Scientist: The target is the PglD N-terminal domain-containing protein from bacteria: MEDIVLVGFGGHAKSVADCIEREGKYNIVGYTDMQKADSRYSYLGTDDKLQAIFDSGIKNAIIGIGYMGKGAVRQHLYIKLKEIGFTLPVVTDPSAIVSSTAVIGEGTFIGKAAVINAEANIGKVAIINTKALVEHECAIGDYAHVAVGAVLCGQVQVGEAAFVGANATVIQCREIKVGTVVPAGATVR

The starting minibinder is: GLSRELEELKEEFREALEEAKKYGTPRQIEEVIRTYGRVFAELEREMRERGFDDLLEELEEFLEAQ

The predicted pose of the binder on its target:
Amino acid sequence: MEDIVLVGFGGHAKSVADCIEREGKYNIVGYTDMQKADSRYSYLGTDDKLQAIFDSGIKNAIIGIGYMGKGAVRQHLYIKLKEIGFTLPVVTDPSAIVSSTAVIGEGTFIGKAAVINAEANIGKVAIINTKALVEHECAIGDYAHVAVGAVLCGQVQVGEAAFVGANATVIQCREIKVGTVVPAGATVR
Amino acid sequence: GLSRELEELKEEFREALEEAKKYGTPRQIEEVIRTYGRVFAELEREMRERGFDDLLEELEEFLEAQ
Repeated sequence: MEDIVLVGFGGHAKSVADCIEREGKYNIVGYTDMQKADSRYSYLGTDDKLQAIFDSGIKNAIIGIGYMGKGAVRQHLYIKLKEIGFTLPVVTDPSAIVSSTAVIGEGTFIGKAAVINAEANIGKVAIINTKALVEHECAIGDYAHVAVGAVLCGQVQVGEAAFVGANATVIQCREIKVGTVVPAGATVR
Repeated sequence: GLSRELEELKEEFREALEEAKKYGTPRQIEEVIRTYGRVFAELEREMRERGFDDLLEELEEFLEAQ
């Protein structure tokens, strides 16, 4: 079982860690953050330690920080981790239903009971959160977030770093532009 | 570049912090500060190492005003 480090540990990281443990592919060695959190995992120091962590033989990382603002922090961390040399695996909860024809970029998190249907294309460092539904032929940009219970009907395009709020519905063939925030519960027609 | 990235982060942080102060809890405010603070700390260090004195001073003044 390969080792993995969590970058950031807050509420979102608890969900990511639980899914990592359920998936059973990686051993969580600990996390980096600005300060020690109330966590059952080991605090490994600030992000300055990531180079030393990599040099010690830990080659996998995942971003434990959720979507905030327009996603600049997750983008910055992704670039930093790749520059150091980390692999950012896709973390998928075993309860998710993911089509074998879907393509999912590195560092993306697929939460509990999410559905990713045929020919969906999901970018890097995205969040497909708990119970989100991504229907056939959707295209989800890098750093985008499809929040808890959101529904994307067929052939929806979600731009880079866009946020589709909890329980929102996007009807078929719509485009959510780069960086757009769709409010929770909204219907995009 | 560093200057473009800093401006994007400052704008996002300002907006997120204002929203958390207006509608959020102390915990939400702390989370915003921690989330953006990790990148500001890294950028400050990089600017110092590379001798970007004007940009470093700009960042330090911005952080003090928050």

Where does it sit?

Colleague: Two binder helices lie across the target's helical Ala72, Val73, His76 and Lys80, the loop around Met68, and an acidic patch with Asp33 and Asp47. Every structure and outcome here is a model's prediction, with nothing measured in a lab.

Scientist: The first trial puts aspartate in place of Glu12, which hydrogen-bonds to the target's Lys70 and Ala72 backbone, and asparagine in place of Leu43, which rests against target His76.

Colleague: The pair is expected to hurt. Asp12 keeps those bonds while Asn43 loses His76, so the missing hydrophobic contact may be responsible.

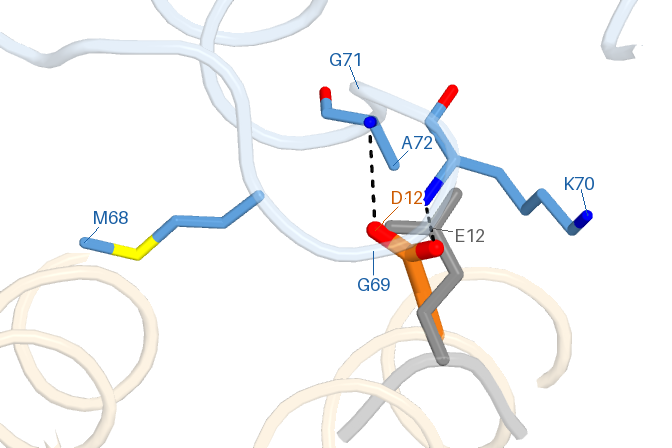
Aspartate in place of Glu12 near target Lys70 and Ala72, with the old side chain gray, the new one orange and target residues blue. These views use one predicted model apiece and draw its polar contacts as dashes; the description keeps to bonds found in a majority of the models.

Scientist: What about isoleucine in place of Glu31 and phenylalanine in place of Thr35? Both touch target Met68, and Thr35 also meets Val73.

Colleague: That is computed to be highly unfavorable, with no reliable placement for the binder. The ring might crowd the site, but the mutations can't be separated.

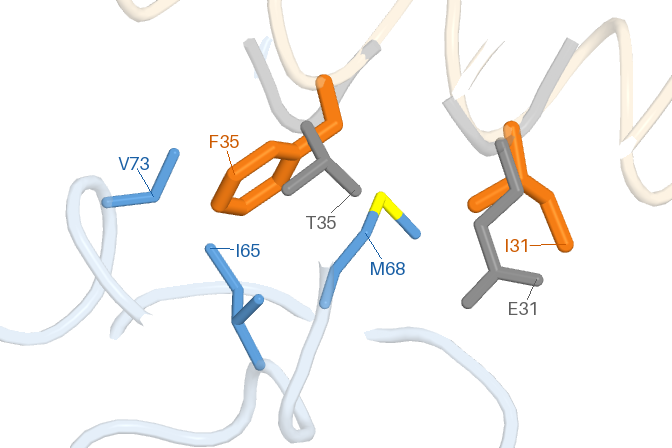
Phenylalanine at 35 and isoleucine at 31, laid onto the earlier pose, near target Ile65, Met68 and Val73.

Scientist: Now tyrosine in place of both Glu5 and Arg38. Glu5 hydrogen-bonds to target His76; Arg38 forms salt bridges with target Asp33 and Asp47 and bonds to Thr32's backbone.

Colleague: They are expected to hurt. The binder shifts, with Tyr5 against target Ala72, Val73 and His76, and Tyr38 against target Gln35. Losing the salt bridges probably outweighs that packing.

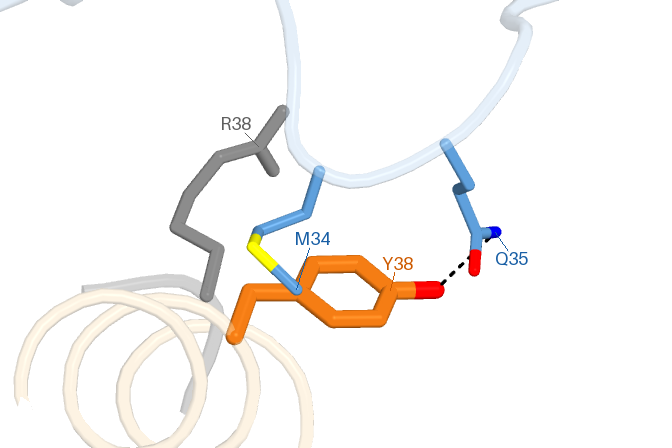
Tyrosine in place of Arg38 near target Met34 and Gln35, with the old binder laid onto the new pose.

Scientist: And tyrosine in place of Glu42, which hydrogen-bonds to target His76 and pairs with Lys80?

Colleague: It is expected to hurt badly, and the binding pose becomes uncertain. A bulky neutral ring presumably cannot replace the acid beside that lysine.

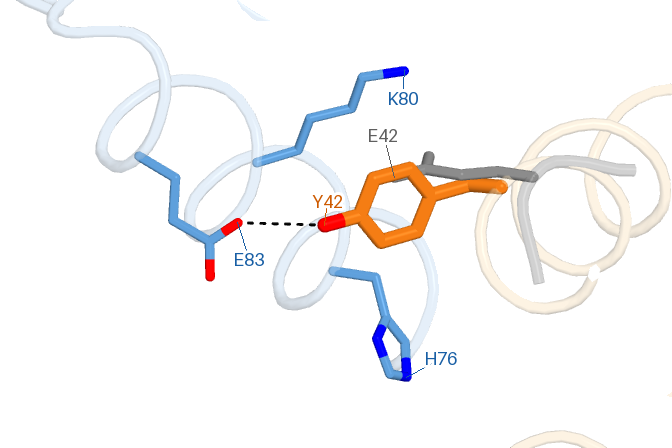
Tyrosine in place of Glu42 near target His76, Lys80 and Glu83.

Scientist: Try glutamine in place of Thr35, against target Met68 and Val73, with asparagine again in place of Leu43, against His76.

Colleague: The combination is computed to be unfavorable. The glutamine trades Val73 for Ile65, and Asn43 only grazes His76. Both trials with Asn43 lose ground, though neither isolates it.

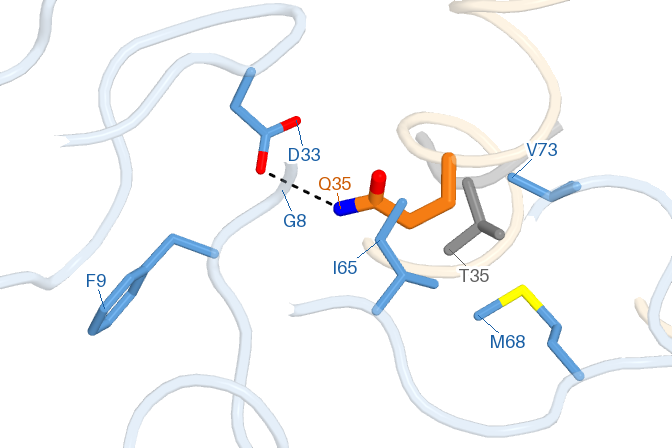
Glutamine in place of Thr35 near target Ile65, Met68 and Val73.

Scientist: What of aspartate in place of Glu31, beside target Met68, and arginine in place of Glu42, the partner of target Lys80?

Colleague: Together they are computed to be very unfavorable, leaving no trustworthy pose. Arginine could repel Lys80, but Asp31 may contribute too.

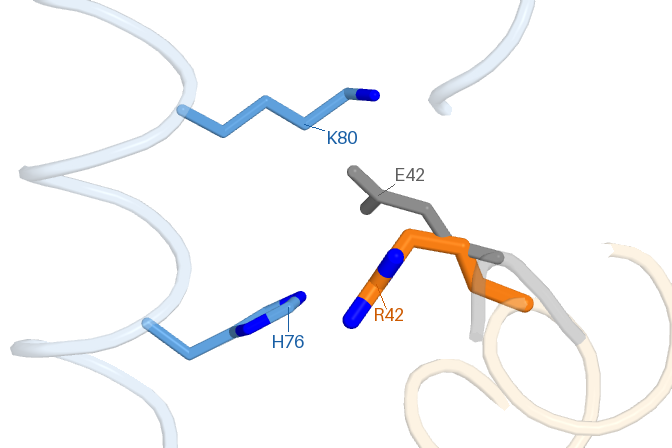
Arginine in place of Glu42 near target His76 and Lys80.

Scientist: Suppose glycine goes in place of Glu5, the residue hydrogen-bonded to target His76.

Colleague: Little change is expected. Gly5 makes no lasting contact, so that bond seems dispensable.

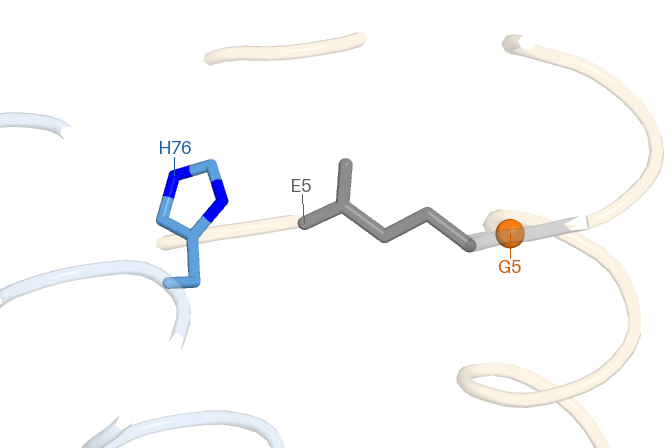
Glycine in place of Glu5 near target His76.

Scientist: How about lysine in place of Arg38, between target Asp33 and Asp47?

Colleague: It is expected to hurt greatly, and no convincing pose emerges. Charge alone seems insufficient: arginine's flat guanidinium can reach further and bond in several directions at once.

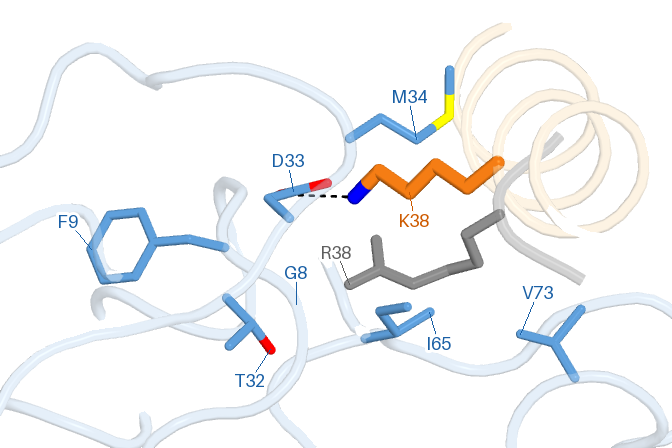
Lysine in place of Arg38 near target Thr32, Asp33 and Met34.

Scientist: And tyrosine alone in place of Arg38, at that same acidic patch?

Colleague: That is computed to be strongly unfavorable, with the binder's position unresolved. Tyrosine cannot form salt bridges. The earlier version with Tyr5 suffers less, perhaps because that ring supports a shifted pose.

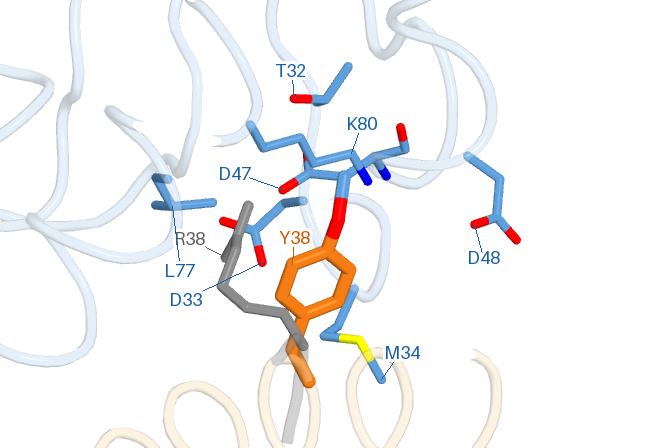
Tyrosine in place of Arg38 near target Asp33, Met34 and Asp47.

Scientist: Next comes aspartate in place of both Glu12, on the target's Lys70 loop, and Glu42, at target His76 and Lys80.

Colleague: This is expected to help, and it becomes the parent sequence. Asp12 adds a backbone hydrogen bond to target Gly71, while Asp42 retains His76 and Lys80 despite nearing target Asp47 and Asp48. Shorter acids may hold their partners with less flexibility, but neither earns the credit alone.

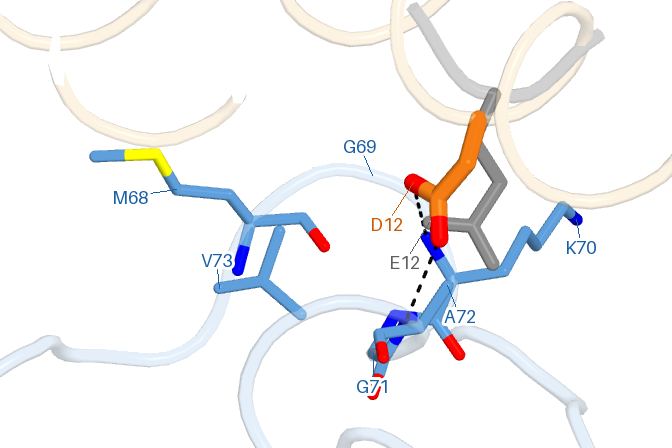
Aspartate in place of Glu12 near target Lys70, Gly71 and Ala72.

Scientist: Then leucine in place of Gly37, which just brushes target Met34?

Colleague: It is computed to be about neutral. Leu37 finds no stable partner, probably because it points away from the target.

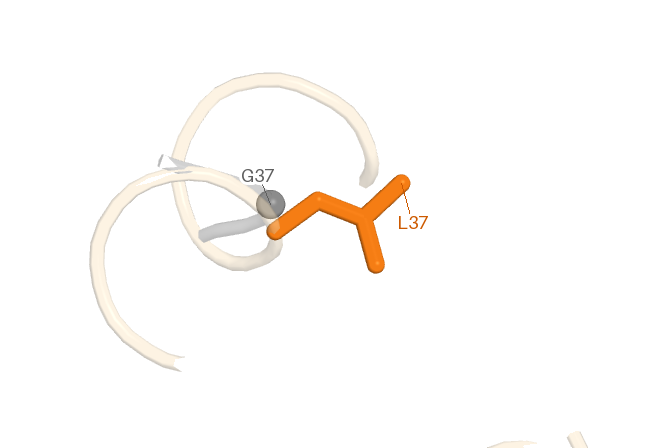
Leucine in place of Gly37, with no target residue close enough to draw.

Scientist: What about phenylalanine in place of Tyr36, which lies against target Met68 and Val73?

Colleague: The mutation is computed to be favorable and joins the parent sequence. Phe36 keeps both contacts, and dropping the hydroxyl plausibly suits this nonpolar patch. Binder Leu9 also gains target Ala72 and Val73, and binder Arg27 pairs with target Asp38.

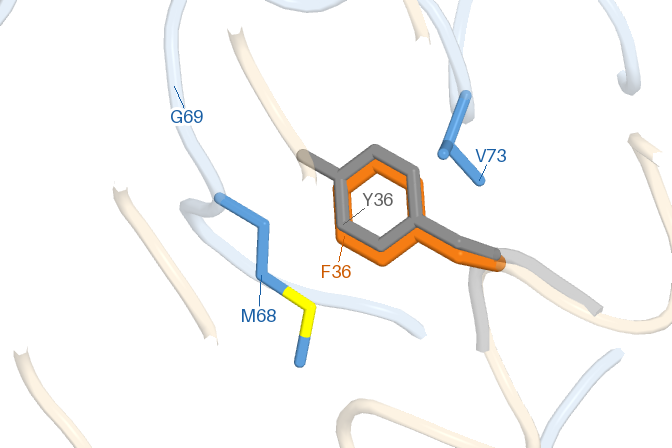
Phenylalanine in place of Tyr36 near target Met68, Gly69 and Val73.

Scientist: Now glutamine in place of Glu5, at target His76, and aspartate in place of Glu31, which here touches target Gly10 and Met68 and bonds to Gly11's backbone.

Colleague: These are expected to hurt severely. Gln5 and Asp31 scarcely reach the target. Since glycine is tolerated at 5 in the starting design, I suspect Asp31 is too short, though it isn't tested alone.

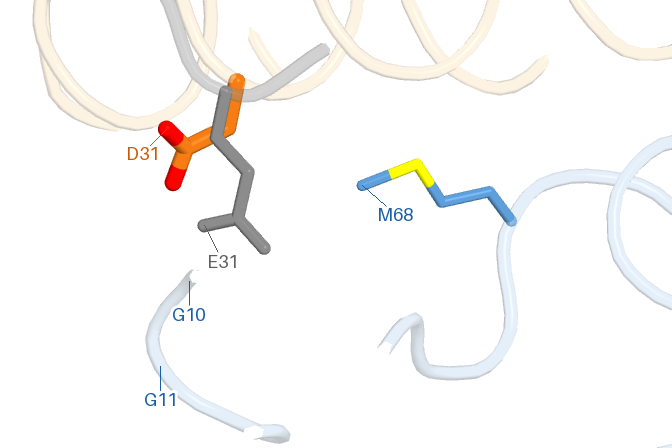
Aspartate in place of Glu31 near target Gly10, Gly11 and Met68.

Scientist: And glutamate in place of Arg14 with lysine in place of Glu44? Neither original has a regular target contact.

Colleague: No real change is expected. The replacements also stay clear of the target, so their charges probably matter little.

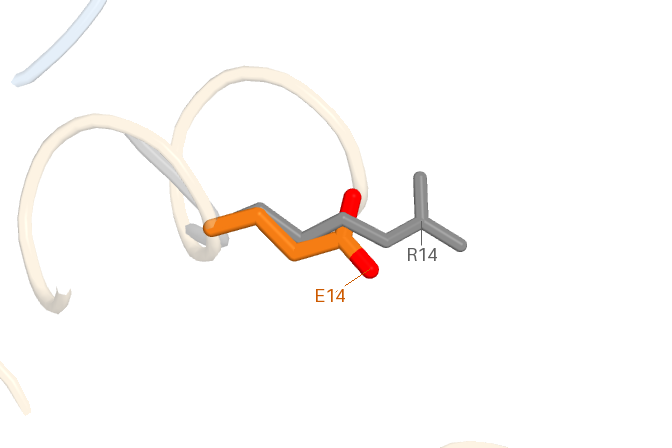
Glutamate in place of Arg14, with no target residue close enough to draw.

Scientist: Consider aspartate in place of Thr35, now against target Ile65, Met68 and Val73.

Colleague: It is computed to be roughly neutral. The aspartate keeps only Ile65 and sits near the like-charged target Asp33, so the contacts don't explain this tolerance.

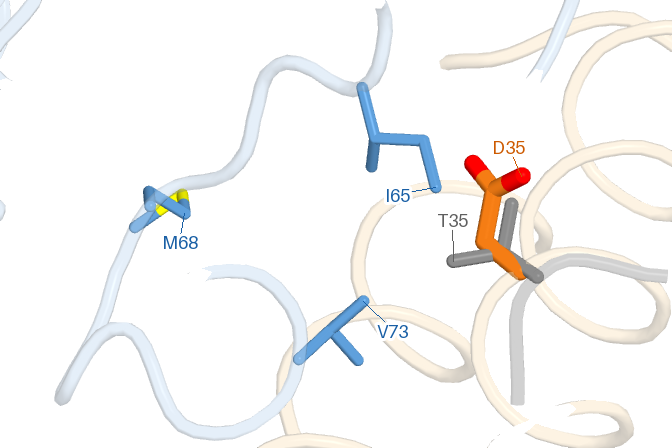
Aspartate in place of Thr35 near target Ile65, Met68 and Val73.

Scientist: What about phenylalanine in place of Glu8, which skims target Ala72?

Colleague: That is expected to hurt. Phe8 contacts target Lys70 and Ala72, but binder Leu9, Arg27 and Glu31 lose contacts. The ring may nudge the binder out of position.

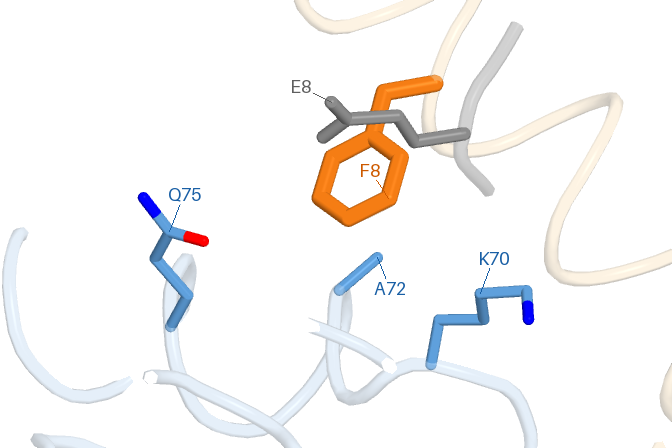
Phenylalanine in place of Glu8 near target Lys70, Ala72 and Gln75.

Scientist: And methionine in place of Ala41, which has no consistent target partner?

Colleague: It is expected to make little difference. Met41 reaches target Met34, but that contact seems peripheral.

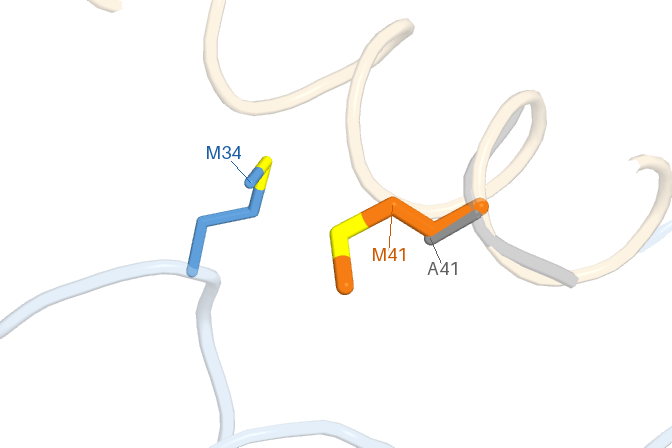
Methionine in place of Ala41 near target Met34.

Scientist: Take phenylalanine in place of Glu8, by target Ala72, with glycine in place of Arg38, which bridges target Asp33 and Asp47.

Colleague: This is computed to be highly unfavorable. Phe8 again meets target Lys70 and Ala72, while Gly38 hardly touches even Met34. The drop exceeds that for Phe8 alone, pointing to the lost arginine.

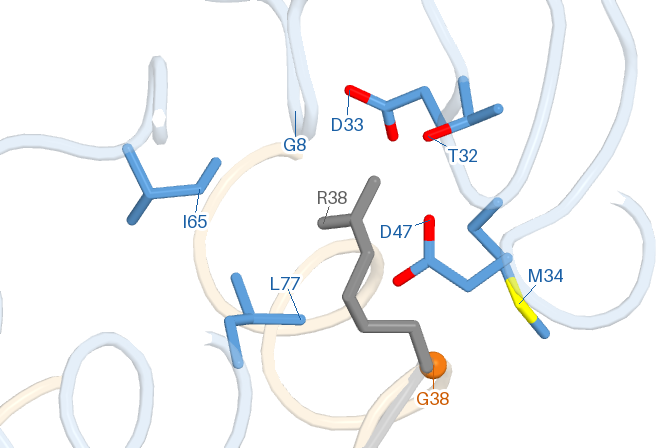
Glycine in place of Arg38 near target Thr32, Asp33 and Asp47.

Scientist: Which design comes out best overall?

Colleague: The one carrying Asp12, Phe36 and Asp42. Its predicted interface is confident and far better than the starting one: GLSRELEELKEDFREALEEAKKYGTPRQIEEVIRTFGRVFADLEREMRERGFDDLLEELEEFLEAQ

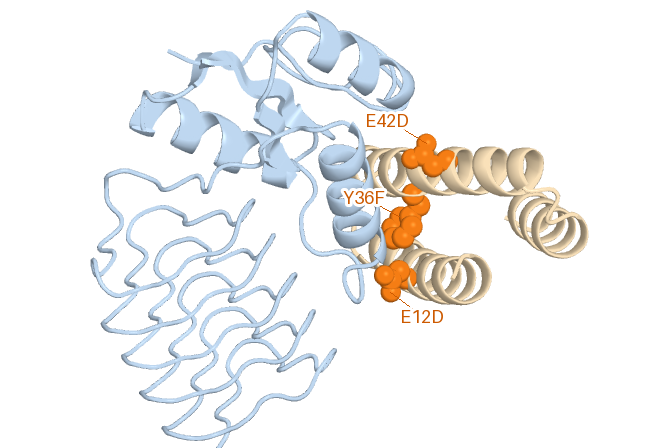
The final complex, with the target pale blue, the binder pale orange and side chains differing from the start as orange spheres.

Scientist: So what does this target want from a binder?

Colleague: The predictions favor arginine at 38 for target Asp33 and Asp47, and phenylalanine at 36 against target Met68 and Val73. They favor aspartates at 12 and 42, as a pair, facing the target's Lys70–Ala72 backbone and its His76 and Lys80 respectively. Glu31 and Leu43 look worth keeping, though that evidence comes from paired mutations. Positions 5, 14, 37, 41 and 44 tolerate some change, and 35 accepts aspartate. The predictions argue against replacing Arg38, even with lysine, against rings at 8 or 42, and, less certainly, against a ring at 35 or a positive charge at 42.